# Reshaping a minibinder along a strand of its target

The starting design is a 74-residue minibinder that lays one strand and one helix against a peptidase inhibitor family I36 protein from Plantactinospora.

Target: MRVRTATTLGAMLVAAVTSTALATSTAYAGPPDGAAGPHCAYNADSAELACAGTPEQAREDVGSRSGYLVAQLWKDADYRGATLRYYRSRACTASLTDREIPVPVVPKGWNDRLSSVRTDLSIPGTRCSVRIYRHGRFTGASFTINHYTPNLGGFGWNDVASSWYIS

Starting binder: MKYQIVQVLKDDDGVTPVVYYDIPEEEVKDLPKEGLFVVKSEKQLIKIVKALNKQLEKDPNFDKAVKIAEELLK

A model of the two together, with the target as the first chain:
């Protein structure tokens, strides 16, 4: 897991007709103690995770040059609430077991929180899946979501996933 | 037309239920057919998947899981 590198630069940039004049708040105090905002990004190429007030800032904070949003996970059902976007420079394969993004320990704050999933955000013809597991490091019973589900709790999987991978 | 599908899949990582939620008809024809069940409603999908998850947690057996799905679809 990578530390959040965002300061409030994102908010200033959103206000920023004054853009580059304020952008120099670049000093980092080190890893944040907790989530800095409702939008998290994971860059699979660098293994960096950051959370911010906007999706764009979170993606920028992980240094993303990824070509594909391969999965998006939400804390609430129906694709609502705090969210985690997985980015990768290459699309997934059709295989359900090529672990393009292995997550053997779910990110802090995401245990017991995963409620909806989408992988249909990528290029057509190479869609990803998410396999979730009861225990860490891909052990125990599993459940596989191919493309999307609006409500994991409906399938009895709310509050139980401890690891997952994206394929 | 969109479909609700559950598949009992056996692969190198074990036996797992796979859910295809609101999958377009043009994509259904390309799915592997073994262990695949087209389900009539979301309510039925939920019922079958819960039963599969419960069985596979106890005994990761492909044939038993397929039998459960077949029986619940009657």
């Amino acid at each position: 897991m990578r530390v959040r590198t965002a300061t409030t630069l994102g908010a200033m940039l959103v206000a920023a007709v004054t853009s580059t004049a304020l952008a120099t708040s670049t000093a980092y105090a080190g890893p944040p103690d907790g989530a800095a905002g409702p939008h998290c990004a994971y860059n699979a190429d660098s293994a960096e995770l950051a959370c911010a007030g906007t999706p764009e800032q979170a993606r920028e904070d992980v240094g993303s040059r990824s070509g594909y949003l391969v999965a998006q996970l939400w804390k609430d059902a129906d694709y609502r609430g705090a969210t985690l976007r997985y980015y990768r420079s290459r699309a997934c394969t059709a295989s359900l077991t090529d672990r393009e993004i292995p997550v053997p320990v779910v990110p802090k704050g995401w245990n017991d929180r995963l409620s909806s999933v989408r992988t249909d955000l990528s290029i057509p013809g190479t869609r990803c899946s998410v396999r979730i597991y009861r225990h860490g490091r891909f052990t125990g019973a599993s459940f596989t979501i191919n493309h999307y589900t609006p409500n994991l709790g409906g399938f009895g999987w709310n509050d139980v996933a401890s690891s997952w991978y994206i394929s | 037309m969109k479909y609700q599908i559950v598949q009992v899949l056996k692969d190198d990582d074990g036996v797992t239920p796979v859910v295809y939620y609101d999958i377009p008809e043009e994509e259904v024809k390309d799915l592997p057919k073994e262990g695949l069940f087209v389900v009539k409603s979301e309510k039925q999908l939920i019922k079958i998947v819960k039963a599969l998850n419960k069985q596979l947690e106890k005994d990761p057996n492909f044939d038993k899981a397929v039998k459960i799905a077949e029986e619940l679809l009657k």

Below, residues numbered up to 74 are the binder's, and higher numbers are the target's. The binder's second strand pairs backbones with Thr144 and Asn146. Its second helix covers the aromatic patch of Phe143, Phe155 and Trp157, while an acidic loop meets Arg99 and Arg131.

Every structure and outcome here is computed by a model, not measured. Each mutant builds on, and is compared with, the best design so far.

## 1. What do Asp22 to Glu and Val49 to Thr do?

The mutant outperforms the start in silico, and both swaps carry forward. Thr49 sits against Phe143 and Phe155 as valine did, adding a hydroxyl at similar size, while Glu22 loosens from Tyr148. Thr16 and Tyr21 gain contacts, but neither swap can be credited alone.

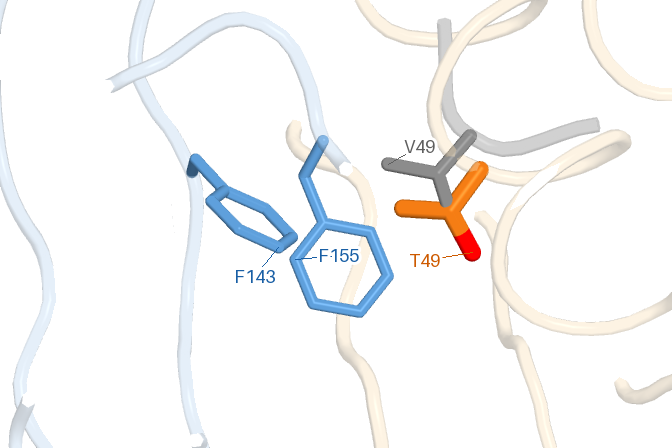
Val49 to Thr beside Phe143 and Phe155, with the old side chain gray, the new orange and target residues blue. These views use one predicted model apiece and draw its polar contacts as dashes; some don't hold up in repeat predictions, and the text doesn't count them.

## 2. How about Asp13 to Ser, Thr49 to Val and Asn53 to Gln?

By the score, this is far inferior. Ser13 gives up salt bridges to Arg99 and Arg131, and the longer Gln53 loses hydrogen bonds to Trp157 and the Phe155 backbone. Either loss could account for the drop.

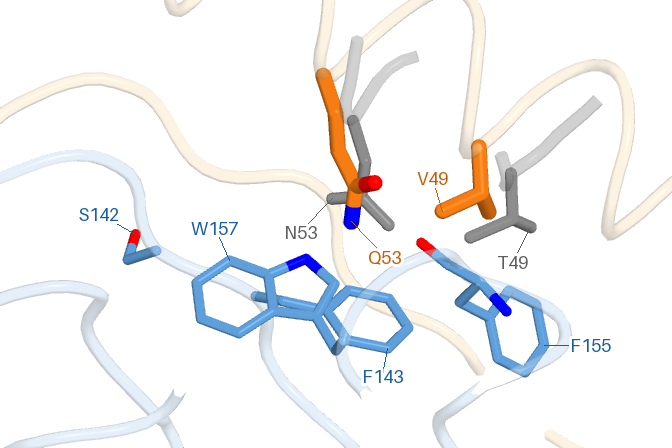
Asn53 to Gln and Thr49 to Val near Phe143, Phe155 and Trp157.

## 3. What follows Tyr3 to Lys, Tyr21 to Gln and Glu22 to Asp?

The trio is superior by the score and is kept. Gln21 trades the ring's contacts with Pro150 and Phe155 for a hydrogen bond to Thr149, and the restored Asp22 bonds to Tyr148. These polar links may suit this end of the strand. Position 3 makes no lasting target contact.

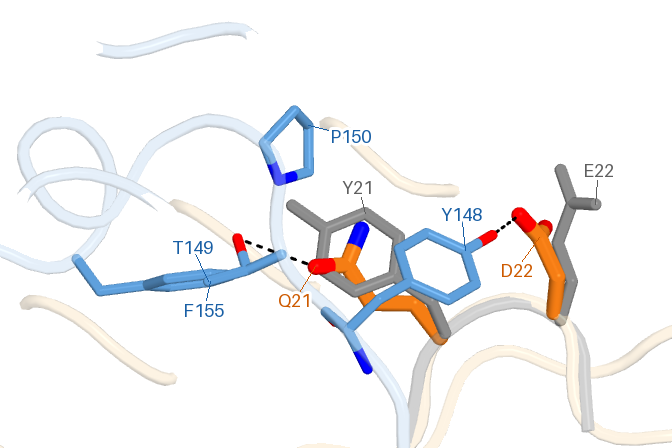
Tyr21 to Gln and Glu22 to Asp near Tyr148 and Thr149.

## 4. How do Val15 to Thr, Pro17 to Ser and Glu57 to Asp fare?

They underperform badly in silico, leaving no reliable pose. Pro17 had rested on Phe143 and Glu57 had paired with Arg134, so a polar serine or a shorter acid may fit poorly.

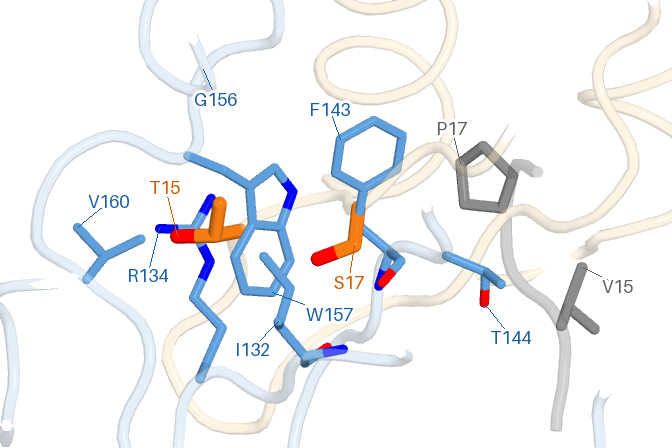
Pro17 to Ser and Val15 to Thr, overlaid on the earlier pose near Phe143 and Thr144.

## 5. What about Lys50 to Ser and Asn53 to His?

The pair is inferior by the score. Serine hardly reaches Phe155, where lysine's long chain had lain. His53 keeps the Trp157 hydrogen bond but loses the one to the Phe155 backbone, so both swaps may loosen the hold on that residue.

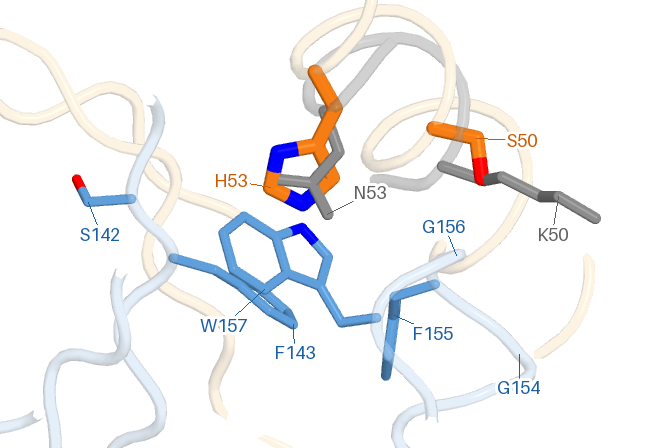
Asn53 to His and Lys50 to Ser near Phe155 and Trp157.

## 6. What comes of Pro17 to Gln and Asn53 to Gly?

This mutant is far inferior by the score and cannot be placed confidently. Glycine removes Asn53's hydrogen-bonding amide and tends to destabilize helices, while glutamine may crowd Phe143.

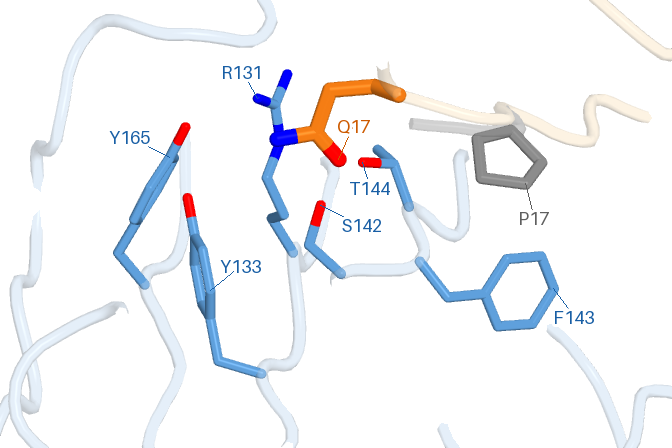
Pro17 to Gln, overlaid on the earlier pose near Ser142 and Phe143.

## 7. And Asp13 to Ile, Pro17 to Gln and Asp22 to Trp?

In silico they underperform heavily, with no dependable pose. Isoleucine cannot replace Asp13's salt bridges, a plausible cause, though either strand swap could also contribute.

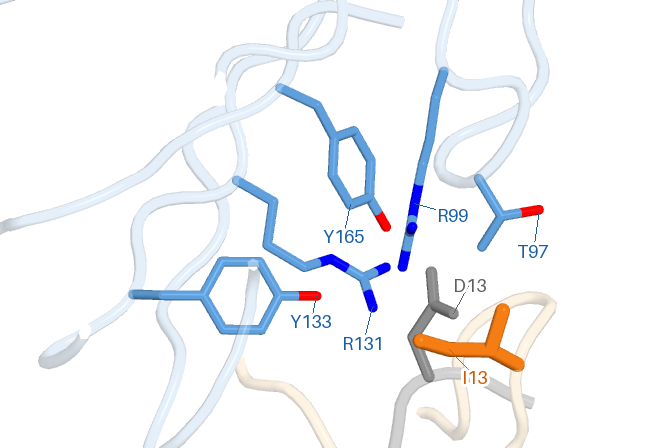
Asp13 to Ile, overlaid on the earlier pose near Arg99, Arg131 and Tyr165.

## 8. What happens with Gln21 to Tyr and Thr49 to Ile?

The result is far inferior by the score. Tyr21 forfeits the Thr149 hydrogen bond, but tyrosine served in earlier designs, which casts suspicion on Ile49. It still meets both phenylalanines, yet its bulk may displace neighbors: Val19 and Lys50 lose Phe155, and Asn53 loses Phe143.

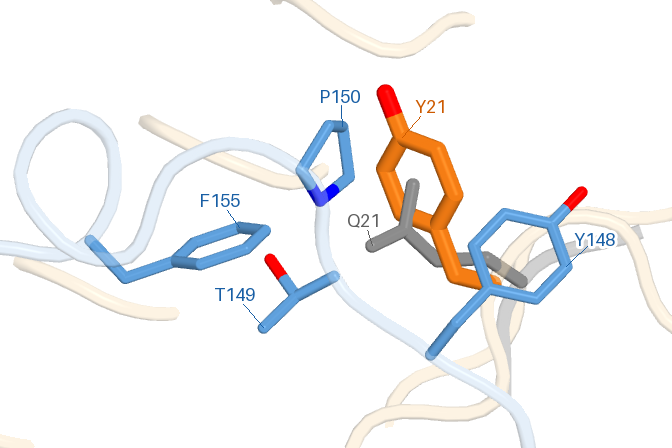
Gln21 to Tyr beside Tyr148, Thr149 and Pro150.

## 9. Where do Val19 to Leu and Asp22 to Val lead?

They roughly tie in silico and are not kept. Leu19 preserves the backbone pairing and both phenylalanine contacts, though not Ile145. Val22 drops the Tyr148 hydrogen bond, perhaps offset by new contacts at Thr16.

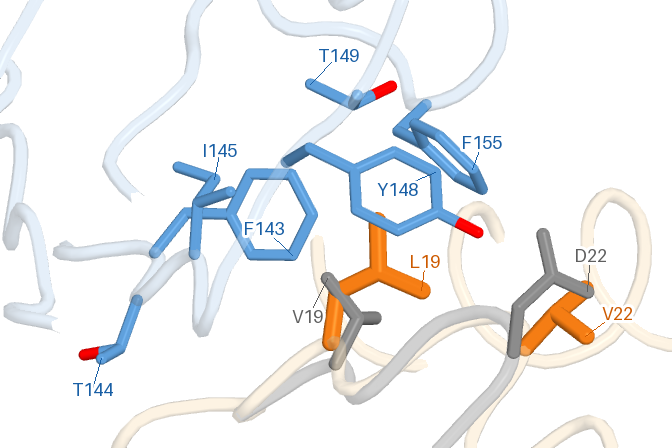
Val19 to Leu and Asp22 to Val near Phe143, Tyr148 and Phe155.

## 10. What do Pro17 to His and Leu45 to Ile bring?

The mutant underperforms sharply in silico, and its pose is uncertain. Histidine may be too bulky beside Phe143, or isoleucine's branching may disturb the helix where Leu45 met Phe155.

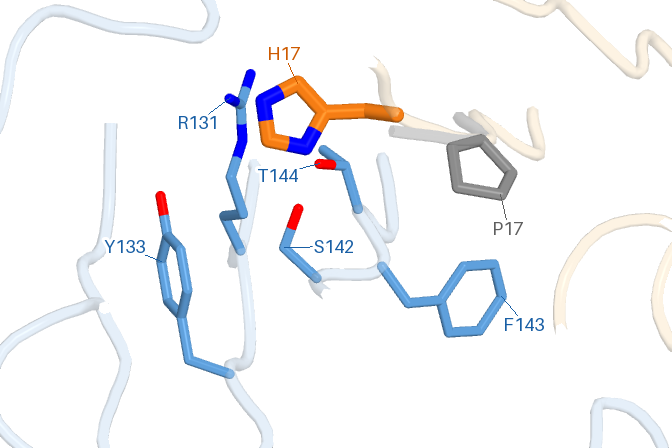
Pro17 to His, overlaid on the earlier pose near Phe143 and Thr144.

## 11. How about Tyr20 to Ser, Asp22 to Thr and Lys50 to Leu?

The score is about level, so the best design so far stands. Each replacement keeps its partner: Ser20 hydrogen-bonds to Asn146 where tyrosine had packed, Thr22 bonds to Tyr148, and Leu50 covers Phe155. Charge appears dispensable at 22 and 50.

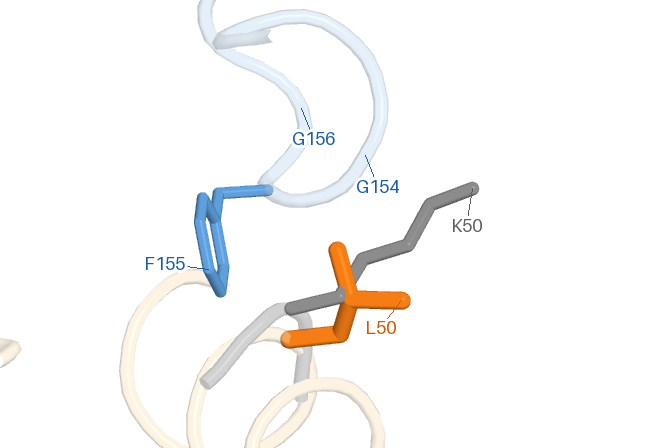
Lys50 to Leu beside Gly154, Phe155 and Gly156.

## 12. What follows Pro17 to Ala, Glu27 to Lys and Leu31 to Ile?

This combination outperforms in silico and becomes the best design so far. Ala17 retains proline's contacts with Phe143 and Thr144, and its freer backbone may suit a strand. Lys27 exchanges the Arg127 salt bridge for a bond to the Gly125 backbone, while Ile31 stays off the interface. The contacts do not single out a cause.

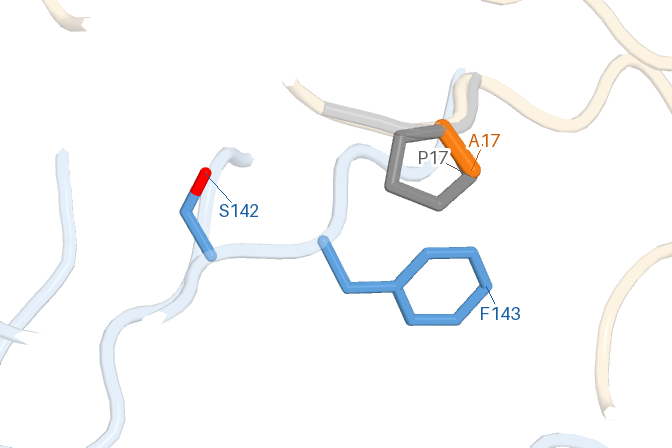
Pro17 to Ala beside Ser142 and Phe143.

## 13. How do Thr16 to Tyr and Val19 to Asn fare?

By the score they are far inferior. Tyr16 loses threonine's hydrogen bonds along Ser142 to Thr144. Polar Asn19 keeps Phe143 but loses Ile145, Phe155 and the backbone pairing. The binder shifts, suggesting that one or both positions anchored it.

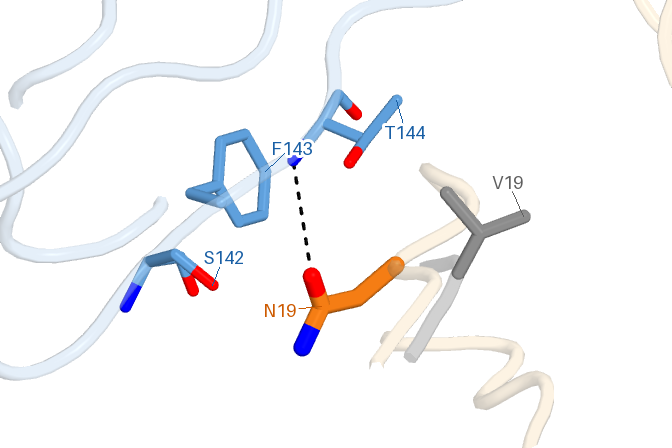
Val19 to Asn near Phe143 and Thr144, with the earlier binder overlaid on the new pose.

## 14. What about Tyr20 to Phe, Pro24 to Ala and Ile46 to Gln?

They underperform by a wide margin in silico, which the contacts hardly explain. Phe20 still meets Asn146, Gln46 still meets Gly154 and Phe155, and Ala24 loses only a glancing touch on Arg127. A polar amide against Phe155 may be costly.

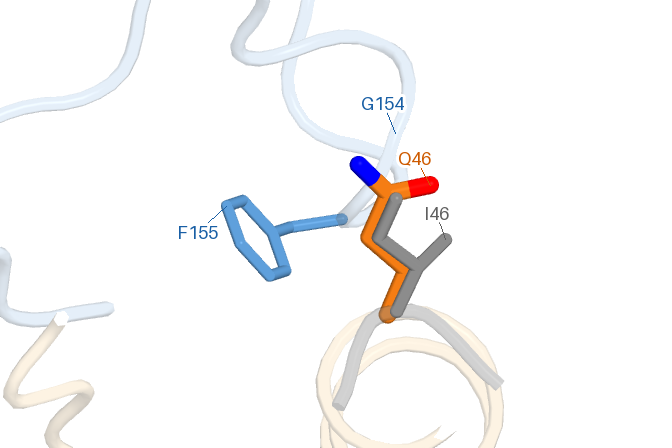
Ile46 to Gln beside Gly154 and Phe155.

## 15. What comes of Asp13 to Asn, Ile23 to Lys and Lys50 to Glu?

This set is much inferior by the score. Asn13 makes hydrogen bonds but cannot keep the Arg99 salt bridge. Lys23 leaves Arg127, possibly through charge repulsion, and Glu50 only grazes Phe155.

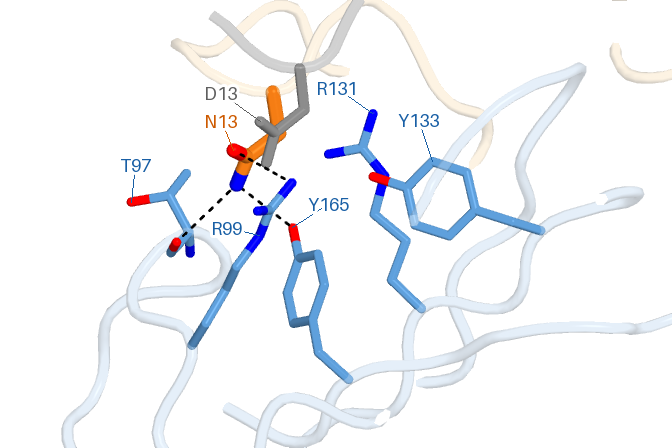
Asp13 to Asn among Thr97, Arg99, Arg131 and Tyr165.

## 16. And Ala17 to Gln, Asp22 to Ser and Ile23 to Glu?

In silico, the mutant underperforms severely. Gln17 leaves Phe143 and Thr144 for Arg131 and Ser142, Glu23 loses Arg127, and the pose moves. Ser22 finds new bonds to the target backbone, apparently too little to compensate.

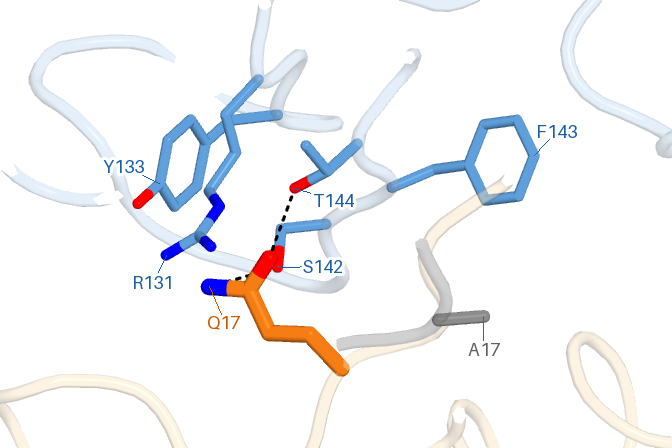
Ala17 to Gln near Arg131, Ser142 and Phe143.

## 17. What happens with Gln7 to Leu, Ala17 to Val and Leu45 to Ala?

The score marks them as far inferior, despite modest local changes. Leu7 still skims Leu96, Val17 keeps alanine's contacts, and Ala45 loses a faint touch on Phe155. Contacts with Ile145, Thr149 and Ala141 vanish elsewhere, so altered packing within the binder may be responsible.

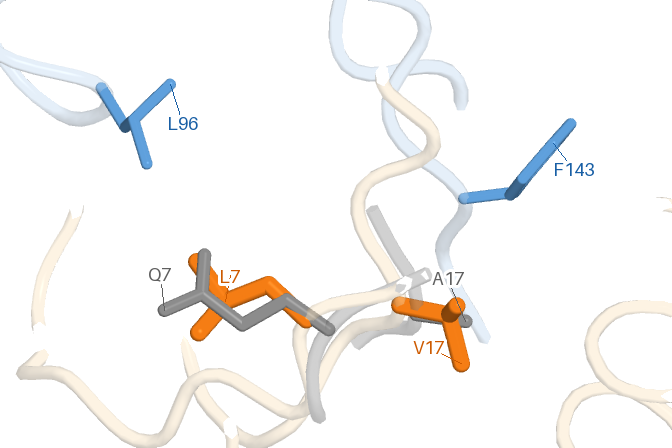
Ala17 to Val and Gln7 to Leu near Phe143 and Leu96.

## 18. Where do Ala17 to Pro, Val19 to Pro and Thr49 to Ile lead?

They greatly underperform in silico, with no trustworthy pose. Proline was tolerated at 17, but at 19 it removes a backbone NH that probably serves the strand pairing. Ile49 may add crowding.

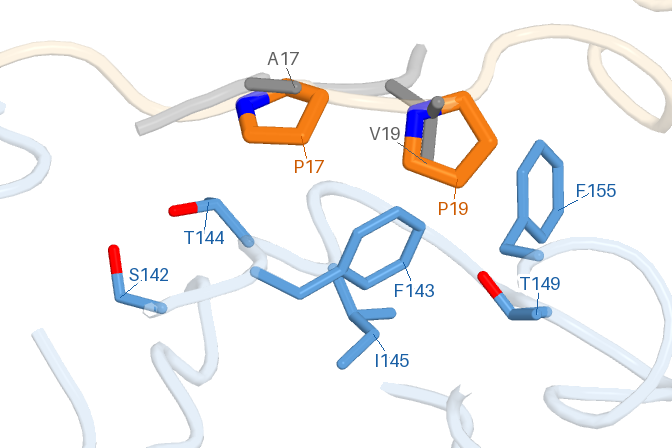
Val19 to Pro and Ala17 to Pro near Phe143, Thr144 and Ile145.

## What this target wants

The best design overall is mutant 12, far superior to the start by the score and with a confidently predicted interface. It carries Tyr3 to Lys, Pro17 to Ala, Tyr21 to Gln, Glu27 to Lys, Leu31 to Ile and Val49 to Thr.

Final binder: MKKQIVQVLKDDDGVTAVVYQDIPEEKVKDIPKEGLFVVKSEKQLIKITKALNKQLEKDPNFDKAVKIAEELLK

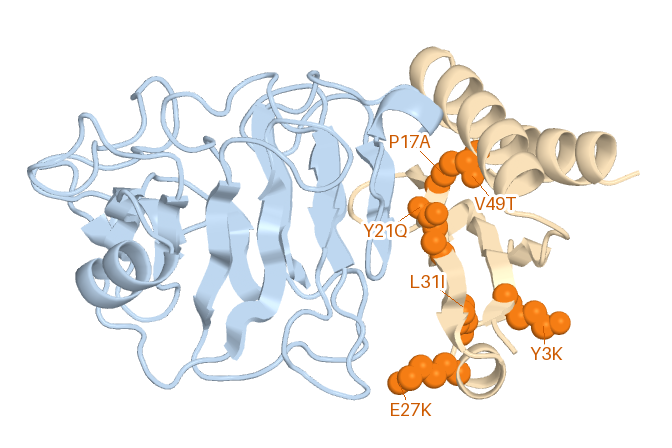
The final complex, with the target pale blue, the binder pale orange and side chains changed from the start as orange spheres.

Because swaps always came in groups, preferences at single positions are inferences. The predictions favor a binder strand paired with the target's Thr144 and Asn146, with hydrogen-bonding Thr16, compact nonpolar alanine at 17, and valine or leucine at 19. Gln21 suits Thr149, Ile23 rests on Arg127, and positions 20 and 22 are more forgiving.

Against the target's aromatic patch, they favor hydrophobic Ile46, modestly sized Thr49, a substantial carbon chain such as lysine or leucine at 50, and Asn53 bonding to the Phe155 backbone. In the loop, they favor acidic Asp13 facing Arg99.

They disfavor neutralizing position 13, adding bulk at 16 or 49, polar or larger residues at 17, asparagine or proline at 19, and charge at 23.